# Designing a minibinder against ribosomal protein bS16

The target was small ribosomal subunit protein bS16.

Target sequence: MAVRIRLTRTGAKKQPYYRVVVADSRSPRDGRFIEILGHYNPRVDPPEIVVDTEKAAEWIKRGAQPSETVRALLVKAGLEMCKTSGKGAQPAEANAAAAEAAEN

Starting binder: SKEEIRRLVEENLADPIKSIKFTPKVFAEKRDEIEDILKENGYSDDDLDILSDIMVMMYMRYRDMMEALKAAKAANHQ

Predicted complex (target, then binder):
Amino acid sequence: MAVRIRLTRTGAKKQPYYRVVVADSRSPRDGRFIEILGHYNPRVDPPEIVVDTEKAAEWIKRGAQPSETVRALLVKAGLEMCKTSGKGAQPAEANAAAAEAAEN
Amino acid sequence: SKEEIRRLVEENLADPIKSIKFTPKVFAEKRDEIEDILKENGYSDDDLDILSDIMVMMYMRYRDMMEALKAAKAANHQ
Repeated sequence: MAVRIRLTRTGAKKQPYYRVVVADSRSPRDGRFIEILGHYNPRVDPPEIVVDTEKAAEWIKRGAQPSETVRALLVKAGLEMCKTSGKGAQPAEANAAAAEAAEN
Repeated sequence: SKEEIRRLVEENLADPIKSIKFTPKVFAEKRDEIEDILKENGYSDDDLDILSDIMVMMYMRYRDMMEALKAAKAANHQ
């Protein structure tokens, strides 16, 4: 069963706010989700990033596929596996940094 | 399609990014404007999730650019 980790908007109009959720790939956007891993709040400076990286890592190891932006959020939150384990959509500079950093 | 949504986002965000005025208020205004366009043209709820993904990525990249500019200014202060 394919599981994805994606952003979903929960903020009111003019008040953007996003949750990071684990959902079955067959579910509608606002339908059944399995778990909430955190949120992203662009309304504050700096933007607030709160994500349970340990739970995210467990889901990814079990085959969950984060969106490109969720992967970037997880990297900013310190999850090293997303620096090297995503598909090849990372910038060249990030690739160089990942190659110099410890593998794993 | 994702490419159409990305192009629309890039077109709408070009001026705020270039003028260094991509604020949370502008983010909200552009997000709502693009969402309305997508709904008027029959895009699905999955397309709205794609919009959210692209908008947040663009804003994260903008914030990275601002940090790089601050670092360049600090280095030049010496």

All structures and binding outcomes here were computed by a predictive model, and none was measured in the laboratory.

## The binder's helices and their target-facing side

The first candidate changed binder Ile5 to Val and Lys70 to Arg, neither of which had a lasting contact with the target. Versus the starting binder, it was predicted to bind about equally well. The new side chains also stayed clear of the target, and such conservative swaps probably mattered little. Mutations were carried forward only when the prediction improved, so the starting binder remained the working design.

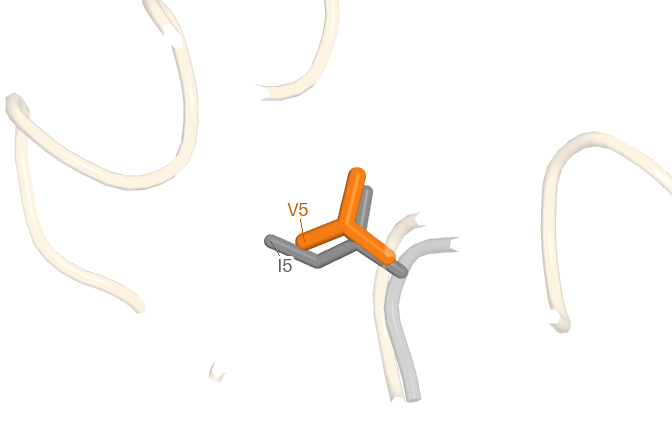
Ile5 to Val, with the old side chain gray and the new one orange; target residues, blue in the close-ups, are too distant to appear here. The close-ups each come from a single predicted structure, whose polar contacts are dashed; the discussion ignores those that don't recur across predictions.

The next candidate changed Ala28 to Arg and Ile54 to Arg. Ala28 rested against target Lys14 and Pro16, while Ile54 made no regular contact. This binder was expected to bind far less avidly than the working design. The model could not place it reliably. Arginine may have been too large and too positive beside target Lys14, or a charge at 54 may have disturbed the binder's fold.

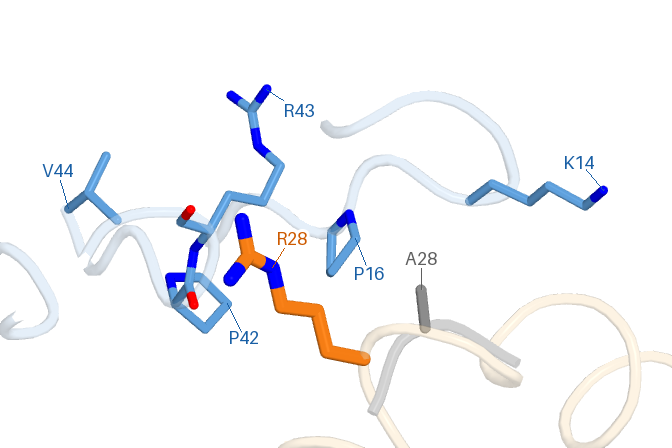
Ala28 to Arg, overlaid on the earlier pose, with target Lys14, Pro16 and Arg43.

Binder Glu35 and Asp64 formed salt bridges with target Arg9 and Lys76, respectively. After Glu35 to Pro and Asp64 to Glu, the binder was predicted to bind more loosely. Pro35 lost touch with the target, Glu64 only grazed Lys76, and the pose shifted, pulling binder Phe27 off target Pro16 and Tyr18. Proline lacks both a charge and the backbone NH that a helix uses, which may explain part of the loss.

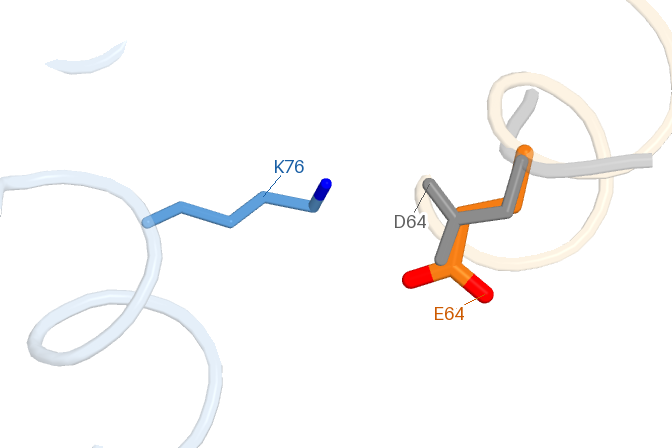
Asp64 to Glu, with target Lys76.

Phe27 to Leu came with Asp45 to Met. Binder Phe27 lay against target Pro16 and Tyr18, and binder Asp45 touched target Arg29 near the like-charged Asp30. Versus the working design, predicted binding was far worse. No dependable pose emerged. Aromatic rings stack well against proline and tyrosine, so leucine may have been a poor substitute, although Met45 could also have been responsible.

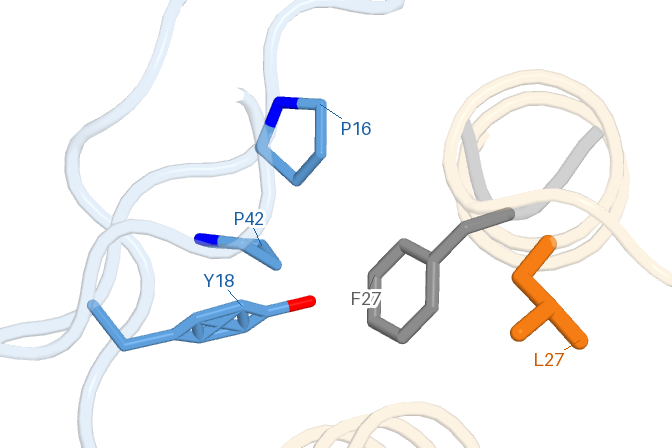
Phe27 to Leu, with target Pro16, Tyr18 and Pro42.

Arg31 to Lys was paired with Asp53 to Tyr. Binder Arg31 sat near the like charge of target Arg9, and Asp53 hydrogen-bonded to target Ser67 and Thr69. The binder with these mutations was expected to bind much less avidly. Its position on the target was uncertain. Aspartate suits the start of a helix, where target Thr69 lies, and a bulky tyrosine probably could not reproduce its close hydrogen bonds. Lys31, meanwhile, kept the positive charge.

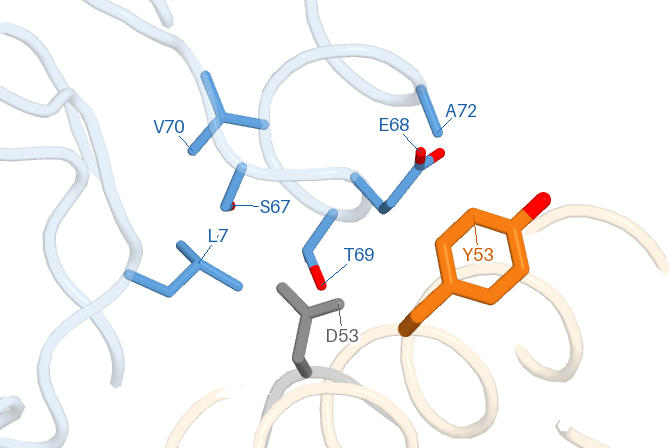
Asp53 to Tyr, with target Ser67, Glu68 and Thr69.

## Helix 2 beside target Arg9 and Arg43

Another candidate changed Asn12 to Glu and Arg31 to Ala. Asn12 had no target partner, while Arg31 was the positive neighbor of target Arg9. After these mutations, the binder was predicted to bind tighter, and it became the working design. Glu12 made no lasting contact, Ala31 brushed target Arg9 and Tyr18, and binder Asp49 gained a hydrogen bond to target Thr8. Relief of charge repulsion is a plausible reason, though Glu12 may have contributed.

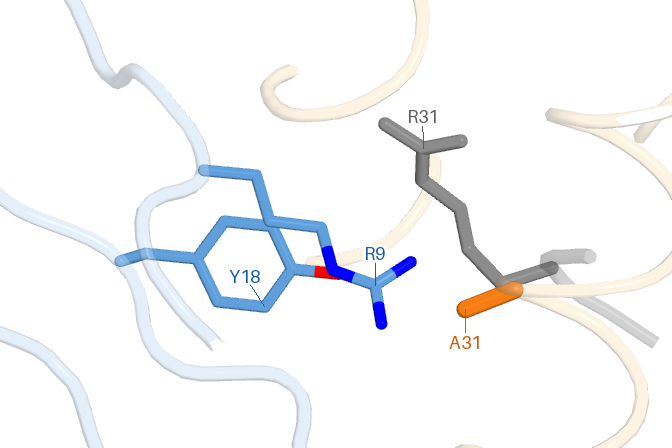
Arg31 to Ala, with target Arg9 and Tyr18.

Ile5 to Val returned, now with Pro24 to Lys. Ile5 was still off the interface, and Pro24 leaned on target Arg43. Versus the working design, this candidate was predicted to bind better, and both mutations were carried forward. Lys24 kept the contact with Arg43 and added a hydrogen bond to its backbone, something proline cannot donate. Val5 had no target partner and had been part of a neutral pair earlier, so Lys24 was the likelier cause.

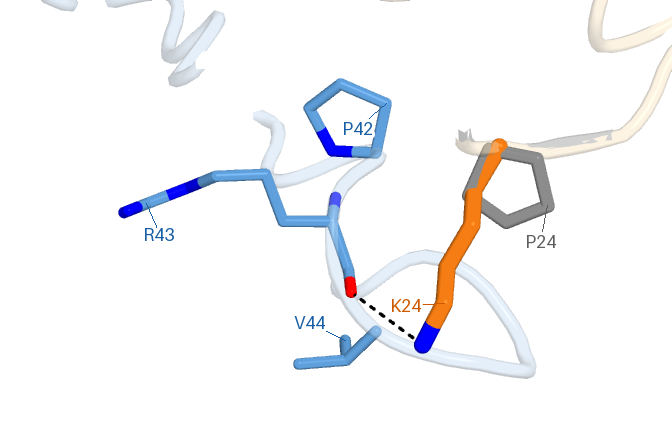
Pro24 to Lys, with target Pro42, Arg43 and Val44.

## The target loop around Asp45 and Pro47

Glu3 to Met and Lys21 to Glu altered binder residues that had no regular target contact. This binder was expected to bind far less avidly than the working design. Met3 stayed away from the target, but Glu21 lay close to target Asp45, and binder Tyr59 lost its contact with target Pro47. Repulsion between the acids may have loosened this edge, suggesting that even a residue outside the interface can matter through its charge.

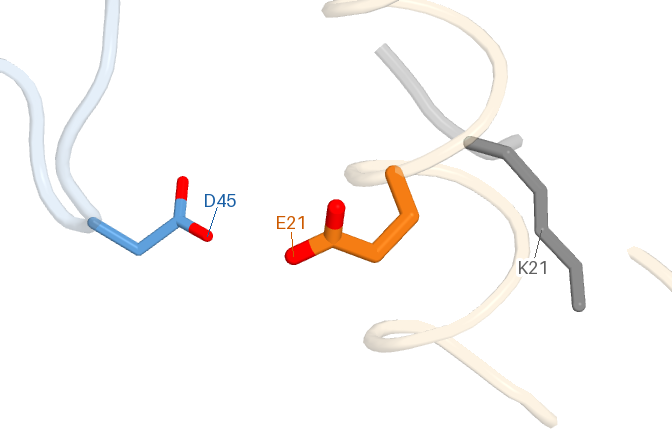
Lys21 to Glu, with target Asp45 and the old binder overlaid on the new pose.

Asp46 to Tyr came with Arg63 to Trp. Binder Asp46 only skimmed target Arg6, whereas Arg63 formed a salt bridge with target Asp45 and lay against Pro47. After the change, the modelled binding was looser. Tyr46 settled against target Arg6, Trp63 covered target Asp45, Pro46 and Pro47, and binder Lys24 picked up a salt bridge to that aspartate. The extra packing apparently did not repay the loss of the original charged side chains.

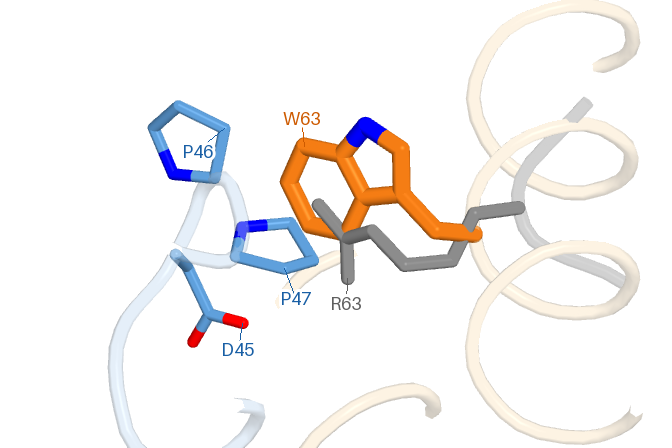
Arg63 to Trp, with target Asp45, Pro46 and Pro47.

Arg63, the partner of target Asp45 and Pro47, was next changed to Gln, along with Glu11 to Ser away from the interface. Versus the working design, the computed binding was far worse. Ser11 made no contact. Gln63 still touched Pro47 but could not form the salt bridge, and binder Tyr59 slipped off Pro47. As with tryptophan, the result suggested that this position needs a positive charge.

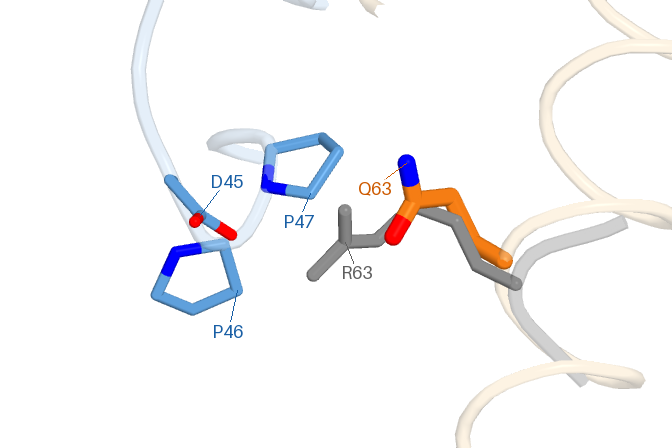
Arg63 to Gln, with target Asp45, Pro46 and Pro47.

## The target's strands around Arg6 and Tyr18

Glu10 to Arg accompanied Ser52 to Ala. Binder Glu10 had no target partner, and Ser52 sat against target Tyr18. The binder with this pair was expected to bind much less avidly. Ala52 touched target Leu7 as well as Tyr18, and Arg10 remained off the interface, so the contacts did not explain the loss.

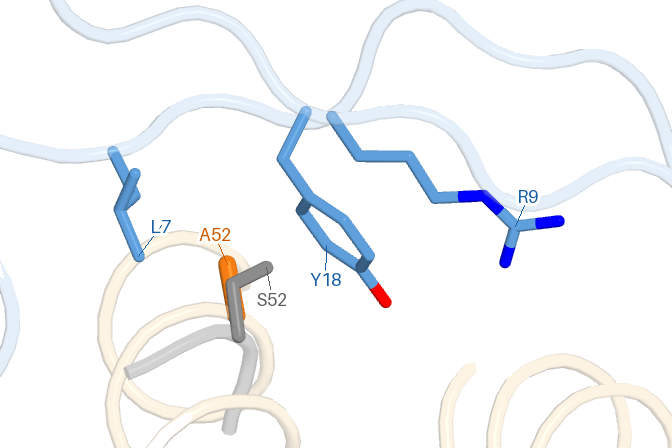
Ser52 to Ala, with target Leu7, Arg9 and Tyr18.

Asp32 to Ser was combined with Asp49 to Glu. Binder Asp32 formed a salt bridge with target Arg9, touched Lys13 and hydrogen-bonded to the backbone of Lys14. Binder Asp49 paired with target Arg6 and hydrogen-bonded to Thr8. After these mutations, the binder was predicted to bind far more loosely. The model found no convincing placement. Serine removed an acid from a basic patch, and glutamate may have reached too far for the geometry at 49.

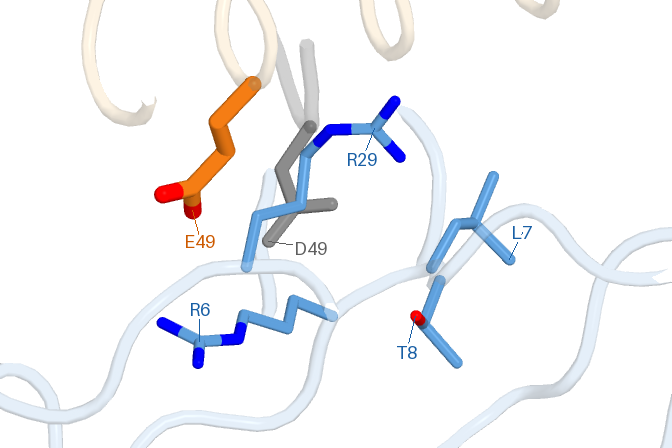
Asp49 to Glu, with target Arg6, Thr8 and Arg29.

The same aspartates, facing target Arg9 and Arg6, were then changed by Asp32 to Arg and Asp49 to Glu. Versus the working design, binding was again predicted to be far worse. The pose remained unresolved. Arg32 would bring a positive charge up to target Arg9 and Lys13, but because both candidates carried Glu49, the effects of the two positions could not be separated.

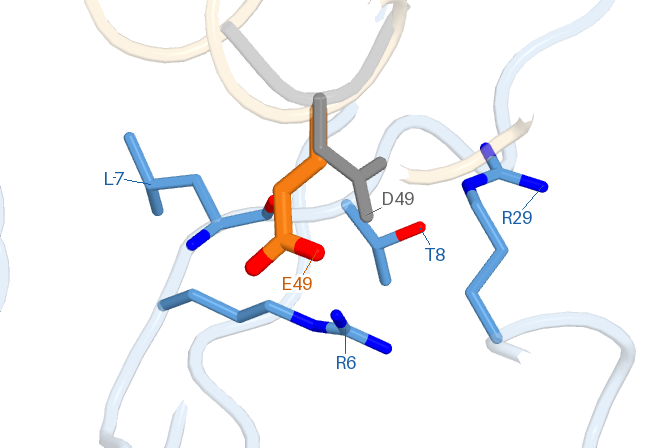
Asp49 to Glu, overlaid on the earlier pose, with target Arg6, Thr8 and Arg29.

Asp53 to Asn came with Val56 to Ile. Binder Asp53 hydrogen-bonded to target Ser67 and Thr69, while Val56 nestled among target Leu7, Tyr18, Tyr40 and Thr69. This binder was expected to bind far less avidly than the working design. It could not be positioned with confidence. Both changes look mild, but neutral asparagine is a weaker hydrogen-bond acceptor, and an extra carbon may overfill a snug pocket.

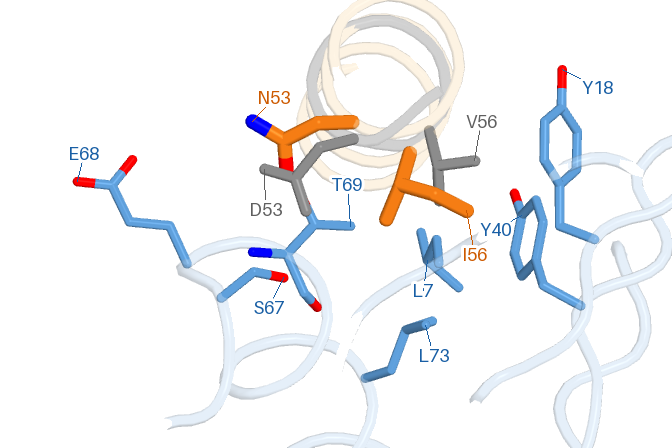
Val56 to Ile and Asp53 to Asn, overlaid on the earlier pose, with target Leu7, Tyr18, Tyr40, Ser67 and Thr69.

## The rim of the interface and the target helix bearing Lys76

Lys24 to Pro was tried with Arg63 to Gln. Binder Lys24 hydrogen-bonded to the backbone of target Arg43, and Arg63 paired with target Asp45. After these mutations, the binder was predicted to bind more loosely. Pro24 and Gln63 still touched target Arg43 and Pro47, respectively, but the polar links were gone, which probably explains the loss. The drop was smaller than when Gln63 came with Ser11, so that earlier result may have owed something to position 11.

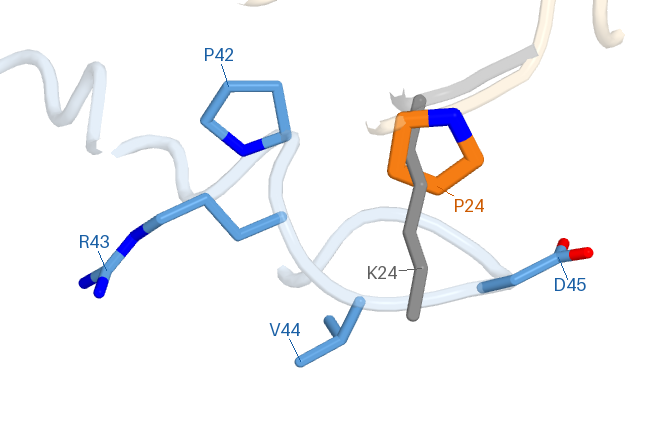
Lys24 to Pro, with target Pro42, Arg43 and Asp45.

Glu35 to Gln was paired with Ile54 to Met. Binder Glu35 formed a salt bridge with target Arg9, and Ile54 had no lasting target contact. Versus the working design, predicted binding was far worse. Gln35 only brushed Arg9, Met54 gained no partner, and binder Ala28 and Tyr59 lost contact with target Lys14 and Pro47, respectively. As with proline, removing the charge at 35 was a plausible cause, though Met54 may have altered the binder's own packing.

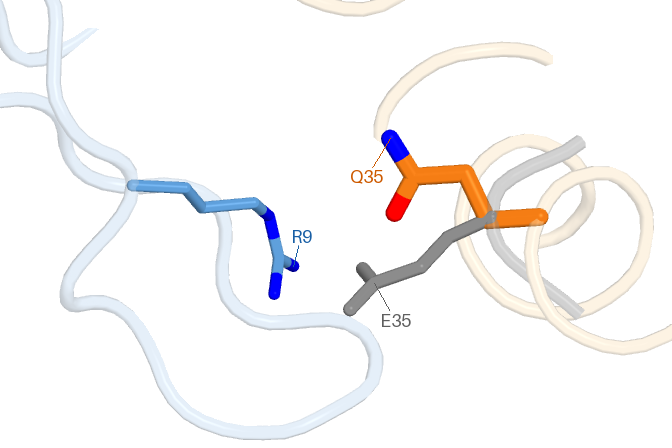
Glu35 to Gln, with target Arg9.

Arg6 to Leu came with Met60 to Tyr. Binder Arg6 just reached target Glu68, and Met60 lay among target Tyr40, Leu73 and Lys76. The binder with these mutations was expected to bind much less avidly. No trustworthy pose was found. A rigid tyrosine ring may not fit where flexible methionine did, and Leu6 also gave up a possible attraction to Glu68.

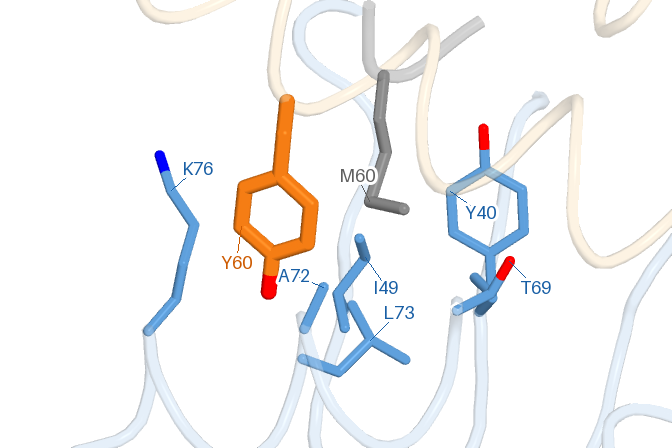
Met60 to Tyr, with target Tyr40, Ala72, Leu73 and Lys76.

Binder Asp36 and Asp64 formed salt bridges with target Lys13 and Lys76, respectively. After Asp36 to Asn and Asp64 to Met, the computed binding was far looser. The model could not settle on a placement. Neither replacement carries a charge, so the binder probably lost anchors at opposite ends of the interface.

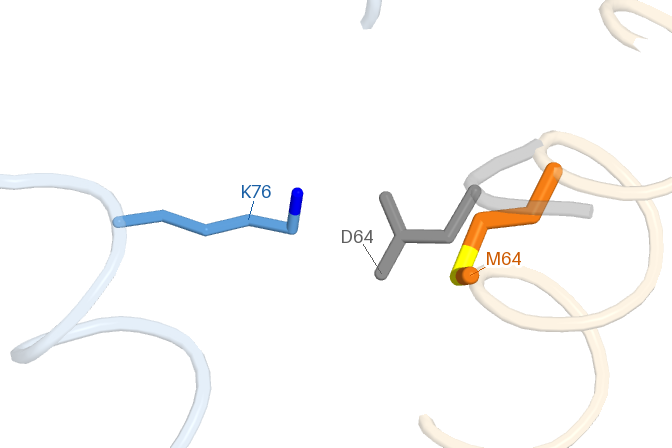
Asp64 to Met, with target Lys76.

Arg6 to Phe accompanied Asp45 to Ser. Binder Arg6 grazed target Glu68, and binder Asp45 no longer had a regular target contact in the working design. Versus that design, the candidate was predicted to bind far worse. Neither new side chain engaged the target steadily, and binder Ala31 gained a backbone hydrogen bond to target Arg9. These contacts offered no clear explanation.

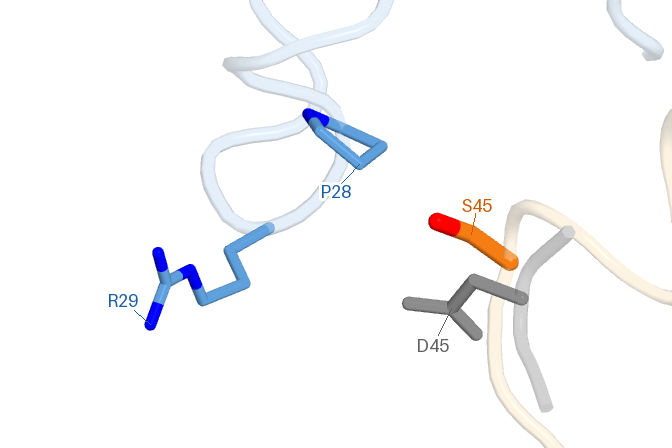
Binder Asp45 to Ser, with target Pro28 and Arg29.

## What bS16 wants from a binder

The best design carried Ile5 to Val, Asn12 to Glu, Pro24 to Lys and Arg31 to Ala. It was predicted to bind far better than the starting binder, with a confidently modelled interface.

Final binder: SKEEVRRLVEEELADPIKSIKFTKKVFAEKADEIEDILKENGYSDDDLDILSDIMVMMYMRYRDMMEALKAAKAANHQ

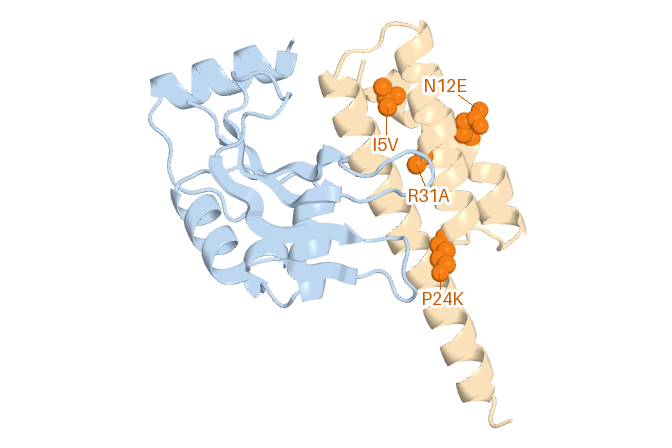
The final complex, with the target pale blue, the binder pale orange and the side chains that differ from the start as orange spheres.

Because mutations came in pairs, the preferences at single positions are inferences. The predictions favored acids facing the target's basic residues: binder Asp32 and Glu35 at Arg9, Asp36 at Lys13, Asp49 at Arg6, and Asp64 at Lys76. They also favored Asp53 for hydrogen bonding to target Ser67 and Thr69. Near the target's Arg43 to Pro47 loop, the preference turned to basic side chains, with binder Lys24 reaching the backbone of Arg43 and Arg63 pairing with Asp45.

Between these polar anchors, the predictions favored a close nonpolar fit: an aromatic Phe27 and a small Ala28 against target Pro16, a compact Val56 among target Leu7, Tyr18 and Tyr40, and a flexible Met60 beside target Leu73. Binder Ser52, Met57 and Tyr59 completed that surface, and a small, neutral residue at 31 appeared to suit target Arg9.

The modelled results argued against placing like charges near target Arg9 or Asp45, neutralizing salt bridges, lengthening the aspartates at binder positions 49 and 64, and adding bulk at 28, 53, 56 or 60.